Interviewer: The target is a porin family protein from Gammaproteobacteria: MHKILIPFLLISSTSVLANTVHISPEMKIGPYVGSGISGAGLQLGLTDTFGLDAVYLSYSHTSAQFLYLDNDRLKTYRIGAQKQLVNKPKMSLQLEAGWVEYEGKQSGLWSNDIRYSEATGASISAHWVISVTDNIAFRAGTDLNYIDRDKTFLPYDLTAMISTGVIFSF

The starting minibinder is: GPEEALKLVKDNPDNLLESAFAAFLYLAADATFKVNFRSPDYTDKDALKDVKENFKVPLEITKYLDEQ

Co-folded model of the target and the binder:
Amino acid sequence: MHKILIPFLLISSTSVLANTVHISPEMKIGPYVGSGISGAGLQLGLTDTFGLDAVYLSYSHTSAQFLYLDNDRLKTYRIGAQKQLVNKPKMSLQLEAGWVEYEGKQSGLWSNDIRYSEATGASISAHWVISVTDNIAFRAGTDLNYIDRDKTFLPYDLTAMISTGVIFSF
Amino acid sequence: GPEEALKLVKDNPDNLLESAFAAFLYLAADATFKVNFRSPDYTDKDALKDVKENFKVPLEITKYLDEQ
Repeated sequence: MHKILIPFLLISSTSVLANTVHISPEMKIGPYVGSGISGAGLQLGLTDTFGLDAVYLSYSHTSAQFLYLDNDRLKTYRIGAQKQLVNKPKMSLQLEAGWVEYEGKQSGLWSNDIRYSEATGASISAHWVISVTDNIAFRAGTDLNYIDRDKTFLPYDLTAMISTGVIFSF
Repeated sequence: GPEEALKLVKDNPDNLLESAFAAFLYLAADATFKVNFRSPDYTDKDALKDVKENFKVPLEITKYLDEQ
């Protein structure tokens, strides 16, 4: 009885919520004052899964130049979930966790003189989501990346980014 | 900071959805600035705490919106 009911309830939850795709392009702003739009990312996953509004994989790529001497590149790989918290207006919270790959380059145009640093670290993200229609929502949030600064050209172990994007659900 | 975000929503009753999104973006920017531009005695733990506090404010905003 219990073994049959548990799988049936899980299947019923996913099948009743007949939705499929969660796709969300995003742009990144920061980490430096004056960096402007420094990166882009994408969430890709499934809607109405495991009792959540969405479960997804998240990738982002950020490249920011501090003066013309340093270039900091961050690649994030996160898994995330979205759950509705408010019905009117429809608002949800996204939480993500994963890792970050850092690549730093010091020196401008000389390929033979480029100083190079590589590191990895942990990455988390949180966004608030405001739904406009059943298929379109907007999100805004913050990424936090933790990397041993001794292995980077960054000033601190913890670095934040502004993230904003649009969510399409089908 | 957080008080300004809630005030933004309350001061714009005819544009609640737009002001709420602007408040969330402002809170993200405020948290990012606090983390990235620290004083010497501001630790990673202090930064994480401030980010967490900034994400509590949207719950207050959502409660306000739900009451409207």

All structures and outcomes here come from prediction, and none is measured.

What happens in the first trial, p.Thr32Lys + p.Phe55Thr?

Designer: Predicted affinity is far lower. In the starting binder, Thr32 on helix 2 rests against target Ala160, Met161 and Ile162, while Phe55 on helix 3 covers a patch around target Trp128. The variant cannot be placed reliably. A charge in nonpolar surroundings and the loss of a large ring are both plausible causes.

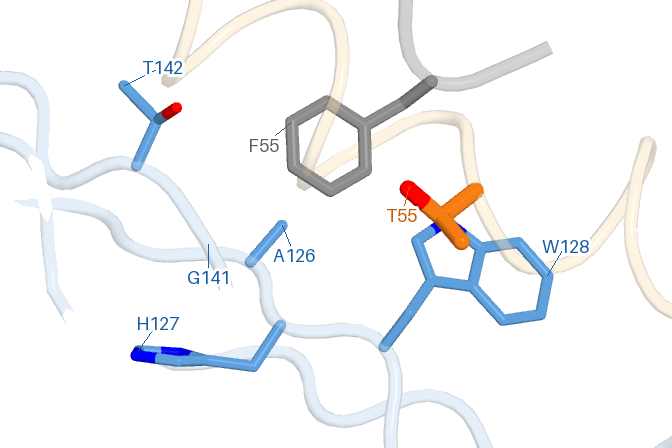
The p.Phe55Thr site, overlaid on the earlier pose, with the old side chain gray, the new one orange and target residues, including Trp128, blue. Only one of the repeated predictions is pictured each time, with dashes for its possible hydrogen bonds; the text counts only contacts that most of the models share.

Interviewer: How about p.Leu17Val + p.Ala31Val?

Designer: The pair is expected to help, and this design becomes the incumbent. Both positions lie on helix 2. The shorter Val17 keeps target Ile130 but gives up Pro89, while Val31 sits against target Thr142, which alanine only grazed. Filling that space may outweigh the losses, which include the backbone hydrogen bond from binder Arg38 to target Tyr156, but neither mutation can be credited alone.

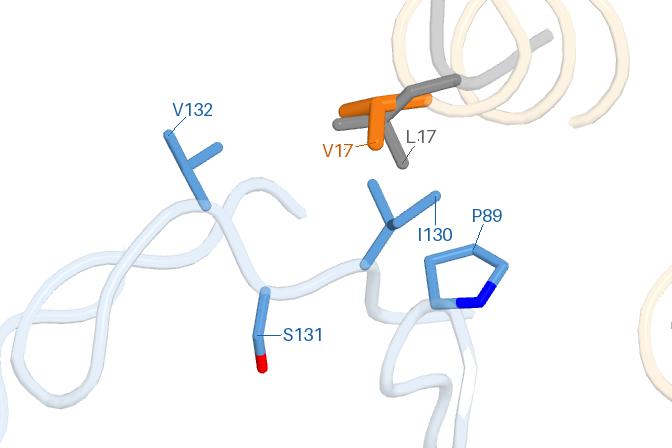
The p.Leu17Val site beside target Pro89 and Ile130.

Interviewer: What does p.Phe24Val + p.Thr32Ile do?

Designer: It is expected to hurt badly. No dependable binding arrangement emerges. On helix 2, Phe24 loses the ring that lay against target Met91, Trp128 and Ile130, and Thr32 trades its hydroxyl for more hydrocarbon beside target Ala160 to Ile162. Either could spoil the fit.

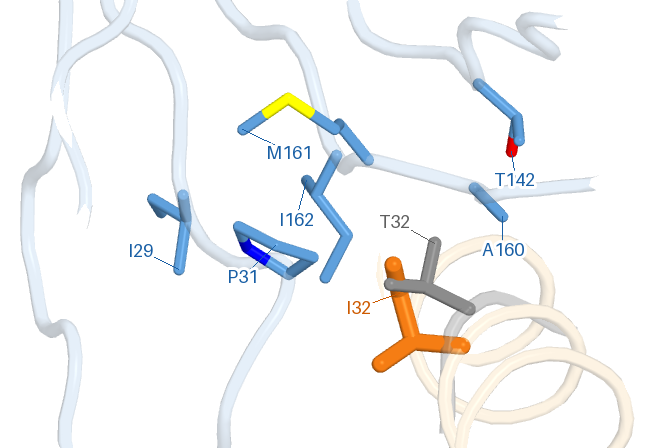
The p.Thr32Ile site with target Ala160, Met161 and Ile162.

Interviewer: And p.Val31Leu?

Designer: Predicted affinity is about the same, so Val31 stays. Leucine meets target Thr142 just as valine does, while contacts elsewhere are both gained and lost. The position seems to accept either branched side chain, with no reward for extra length.

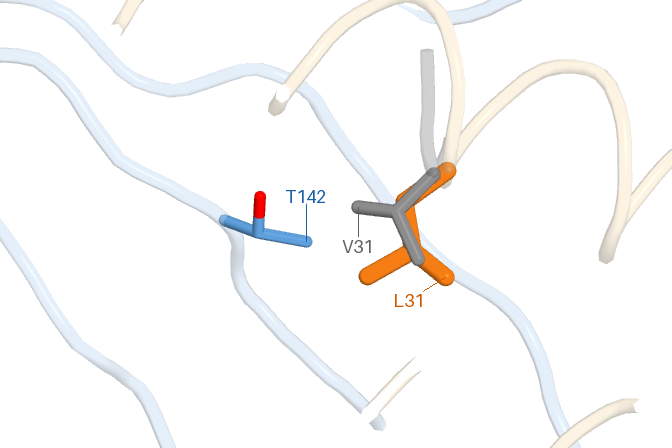
The p.Val31Leu site next to target Thr142.

Interviewer: What comes of p.Arg38Val?

Designer: Much lower predicted affinity. Arg38, in the binder's loop between helices 2 and 3, lies against target Tyr156 and hydrogen-bonds to the backbone of target Leu158. Valine is short and has no side-chain donor, which may explain why the variant finds no convincing placement.

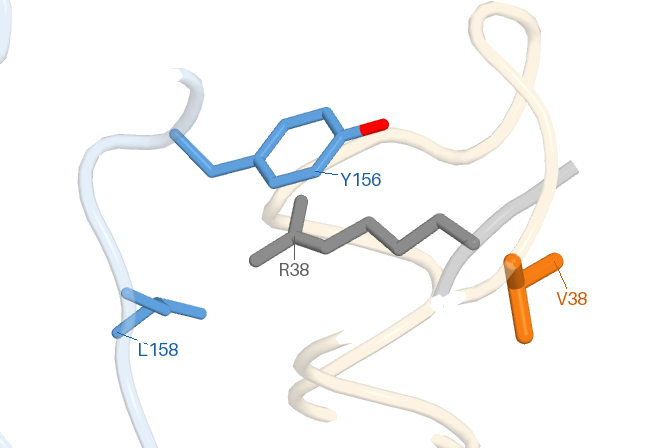
The p.Arg38Val site with target Tyr156 and Leu158.

Interviewer: What about p.Phe24Val by itself?

Designer: That is expected to hurt. Valine keeps target Trp128 and reaches Ala140, but loses Met91 and Ile130, suggesting that the ring spans this hydrophobic patch better. The setback is milder than with p.Thr32Ile included, so isoleucine probably adds a cost in that pair.

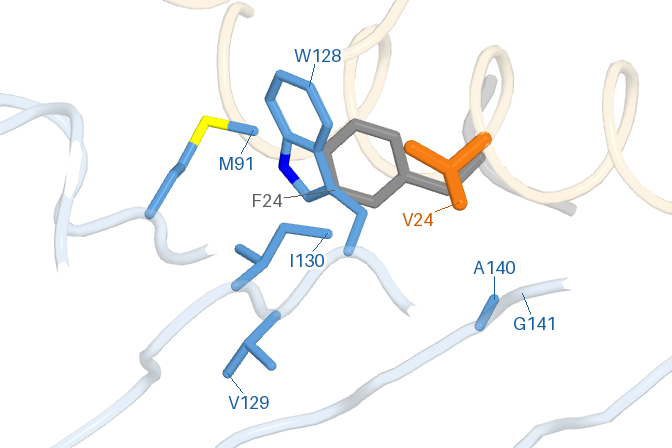
The p.Phe24Val site among target Met91, Trp128, Ile130 and Ala140.

Interviewer: How does p.Arg38Phe fare?

Designer: Its predicted affinity is far below the incumbent's. The complex has no trustworthy arrangement. A ring could in principle lie against target Tyr156, but it cannot replace arginine's hydrogen bond to the target's Leu158 backbone. Bulk alone appears insufficient.

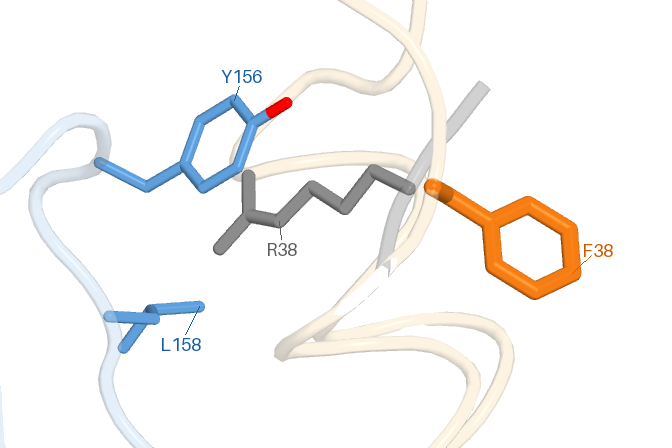
The p.Arg38Phe site near target Tyr156 and Leu158.

Interviewer: And its neighbor, with p.Phe37Lys?

Designer: Predicted affinity is higher, making this the incumbent. The loop's phenylalanine leaned on target Val33, whereas lysine only brushes target Tyr32. Meanwhile binder Phe33 gains target Pro31 and Tyr32, and the backbone of binder Ala28 forms a hydrogen bond to target Thr142. The benefit may come from helix 2 settling differently, since lysine itself makes so little contact.

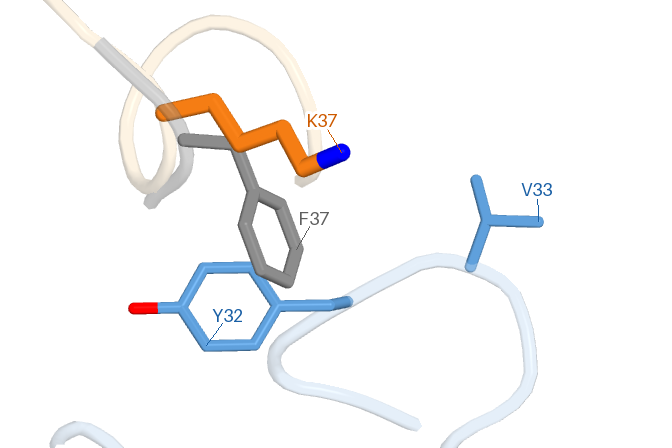
The p.Phe37Lys site with target Tyr32 and Val33.

Interviewer: What is the call on p.Phe21Leu + p.Asp44Ser?

Designer: Together they are expected to hurt greatly. In the incumbent, Phe21 on helix 2 covers target Phe138, Arg139 and Ala140, and Asp44 on helix 3 sits near the like-charged target Asp157. Removing that repulsion sounds useful, yet the variant has no reliable placement. Leucine may cover the patch poorly, or the aspartate may matter in its own right.

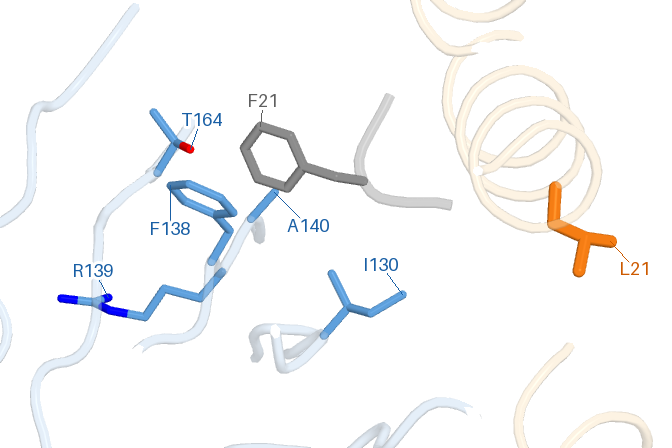
The p.Phe21Leu site, overlaid on the earlier pose, with target Phe138, Arg139 and Ala140.

Interviewer: What follows from p.Pro58Gly?

Designer: Predicted affinity is far higher, and the mutation is carried forward. Proline on helix 3 pressed against target Trp128, which glycine hardly reaches. Elsewhere, binder Thr62 gains target Leu85 and binder Arg38 gains target Pro155, while some helix 2 contacts disappear. These exchanges don't readily explain so large a gain. Proline cannot donate a helical backbone hydrogen bond, so removing it may let the helix sit more comfortably.

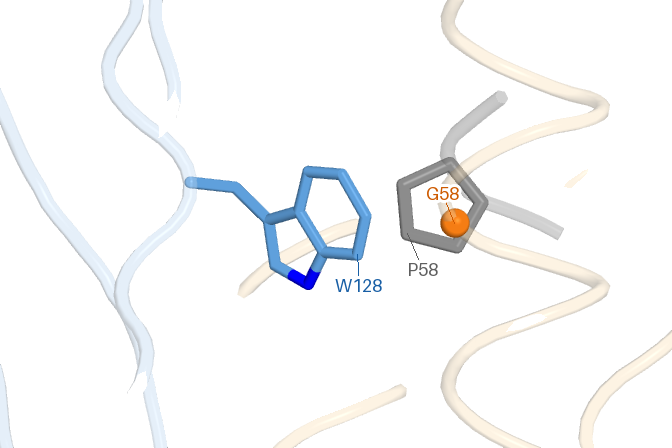
The p.Pro58Gly site beside target Trp128.

Interviewer: How about p.Phe24Trp?

Designer: It is expected to hurt. Tryptophan keeps target Met91 and Trp128 and adds Val129 and Ile130, so contacts alone don't account for the result. With valine also unfavorable, the likely lesson is that phenylalanine's size and shape suit this spot.

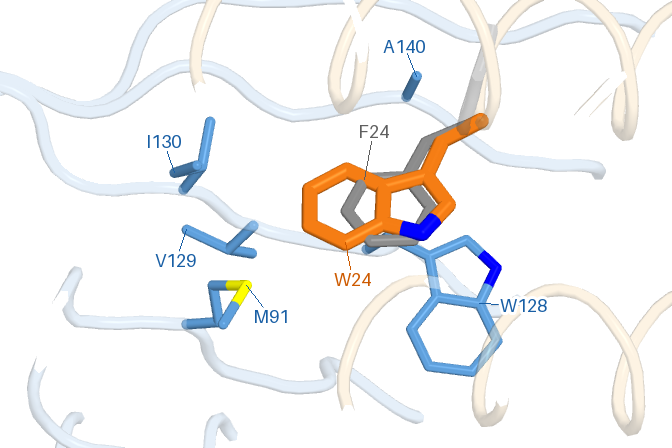
The p.Phe24Trp site with target Met91, Trp128, Val129 and Ile130.

Interviewer: And p.Thr32Trp + p.Ala47Tyr?

Designer: The pair has lower predicted affinity. Trp32 keeps target Met161 and Ile162 and extends to Ile29 and Val33, but leaves Ala160. Tyr47 on helix 3 engages target Leu158, which alanine scarcely met, while binder Asn36 loses its packing against target Pro31. The large rings may displace their neighbors, though their effects can't be separated.

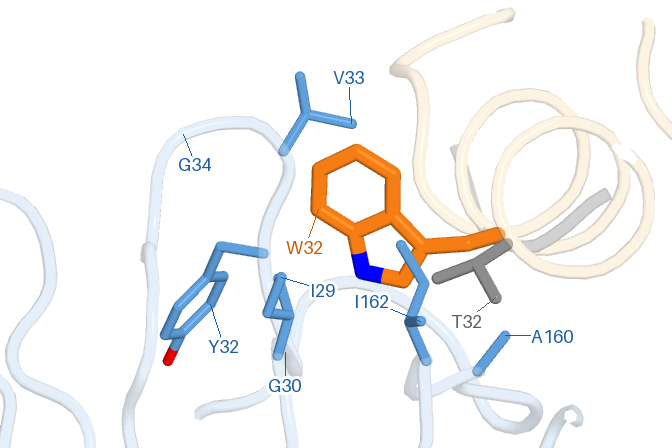
The p.Thr32Trp site among target Ile29, Val33, Ala160 and Ile162.

Interviewer: What does p.Arg38Ile + p.Leu59Tyr give?

Designer: Lower predicted affinity than the incumbent. Ile38 exchanges target Pro155 for packing and a backbone hydrogen bond with Tyr156, but binder Ser39 loses its own bond to that tyrosine. On helix 3, Tyr59 only skims target Trp128, where leucine sat closely, and binder Val51 leaves target Leu144. Either mutation could be responsible.

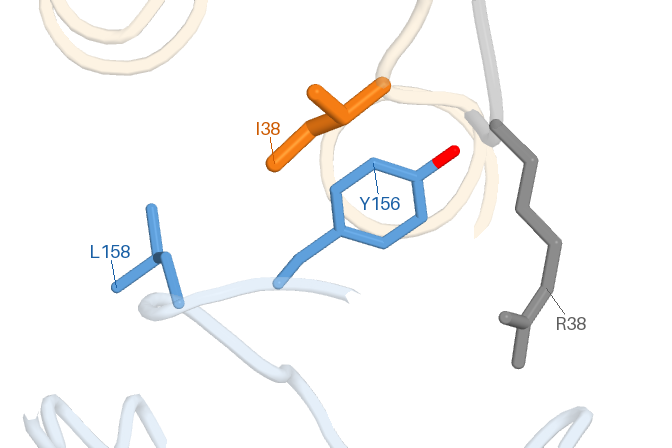
The p.Arg38Ile site, with the old binder overlaid on the new pose, near target Tyr156 and Leu158.

Interviewer: What happens with p.Asp44Met?

Designer: It is expected to hurt severely. Asp44 lies against target Leu158, close to Asp157. Methionine removes the like-charge pairing and offers a hydrophobic surface, yet no credible complex results. The contacts don't explain this, and it cautions against assuming that an apparent charge conflict needs fixing.

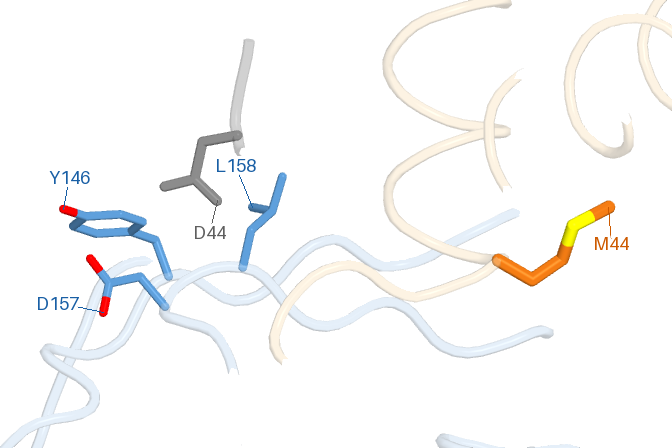
The p.Asp44Met site, overlaid on the earlier pose, with target Tyr146, Asp157 and Leu158.

Interviewer: How does p.Phe21Arg + p.Val35Glu compare?

Designer: Predicted affinity is lower. Arg21 holds target Ile130 and Phe138 but loses Arg139, and Glu35 only grazes target Ala160, where valine was seated. The binder's loop also loses contacts with target Pro155 and Tyr156. Both mutations put charge on the largely nonpolar face of helix 2, a plausible shared problem.

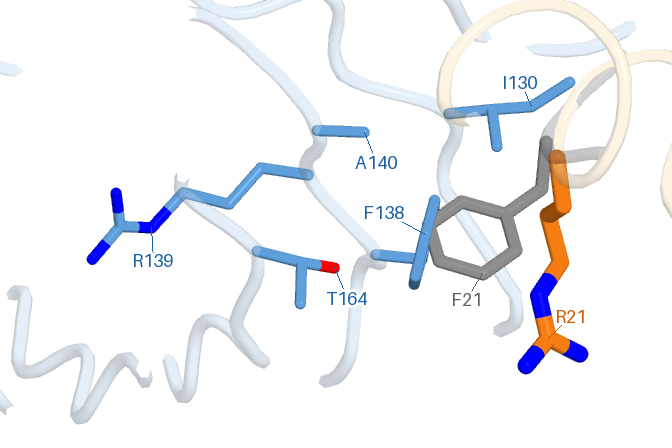
The p.Phe21Arg site with target Ile130, Phe138 and Arg139.

Interviewer: And p.Val35Asn + p.Thr62Ile?

Designer: That combination is expected to hurt a great deal. Locally it looks attractive: Asn35 keeps target Ala160 and hydrogen-bonds to the Leu158 backbone, while Ile62 on helix 3 adds target Val86 and Trp128 to Leu85 and Met91. However, binder Arg38 and Ser39 lose their hold on target Pro155 and Tyr156. The previous trial shares those losses, so they don't fully explain the size of this drop.

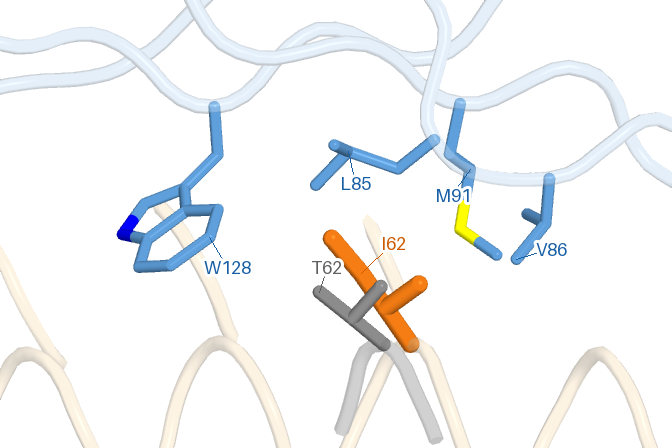
The p.Thr62Ile site among target Leu85, Val86, Met91 and Trp128.

Interviewer: What about p.Ala29Val?

Designer: Predicted affinity is essentially unchanged, and Ala29 stays. Valine on helix 2 settles against target Ile162, which alanine only just reaches. There seems to be room here, but little to gain from filling it.

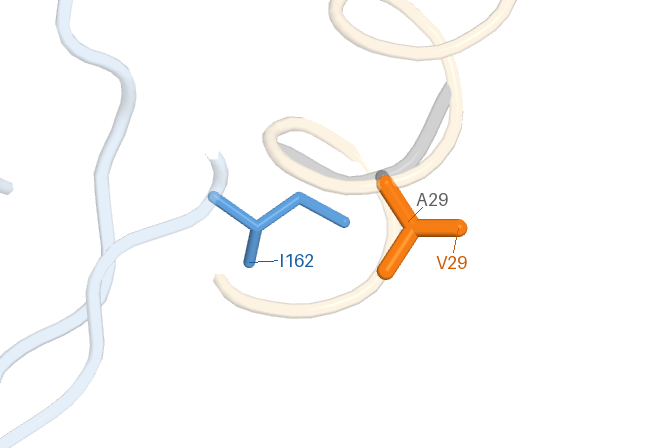
The p.Ala29Val site next to target Ile162.

Interviewer: What is the outcome of p.Leu27Met + p.Asp66Ser?

Designer: It is expected neither to help nor to hurt, so the incumbent stands. Met27 on helix 2 makes fuller contact with target Trp128 than leucine does, and Ser66 on helix 3 meets target Val86 as aspartate does. Both changes may be tolerated, or their effects may cancel.

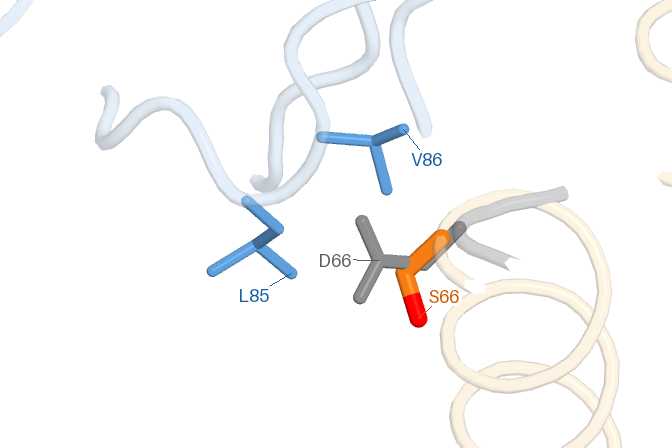
The p.Asp66Ser site with target Leu85 and Val86.

Interviewer: Which design is best overall?

Designer: The one carrying p.Leu17Val + p.Ala31Val + p.Phe37Lys + p.Pro58Gly, with a confidently modelled interface and far higher predicted affinity than the start. Its sequence is: GPEEALKLVKDNPDNLVESAFAAFLYLAADVTFKVNKRSPDYTDKDALKDVKENFKVGLEITKYLDEQ

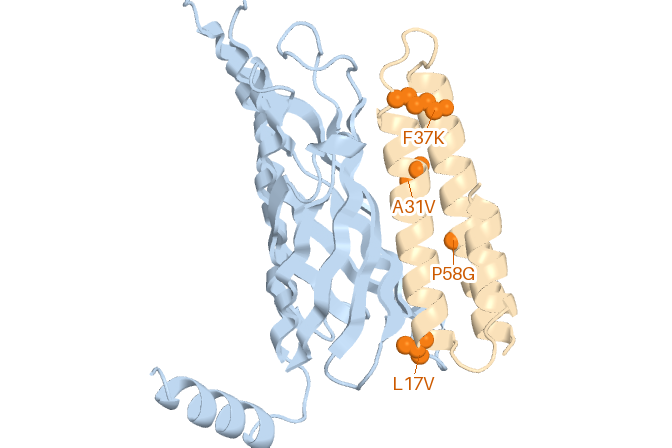
The whole final complex, with the target pale blue, the binder pale orange and side chains that differ from the start as orange spheres.

Interviewer: What does this target want from a binder?

Designer: The predictions favor two helices presenting a mostly nonpolar face. On helix 2, Phe21 covers target Ile130 and Phe138, and Phe24 meets target Met91 and Trp128, where it outperforms both valine and tryptophan. Valine or leucine at binder position 31 suits target Thr142, while compact Thr32 and Val35 sit by target Ala160. On helix 3, Phe55 and Leu59 flank target Trp128, Thr62 meets target Leu85 and Met91, and glycine is strongly preferred to proline at 58. The evidence for binder positions 21, 32, 35, 55, 59 and 62 comes only from paired mutations.

In the binder's loop, the predictions favor lysine over phenylalanine at 37 and arginine over hydrophobic replacements at 38. They also favor keeping binder Asp44 despite its acidic neighbor on the target. They argue against putting charge into the nonpolar face, or enlarging a side chain merely because it would touch more of the target.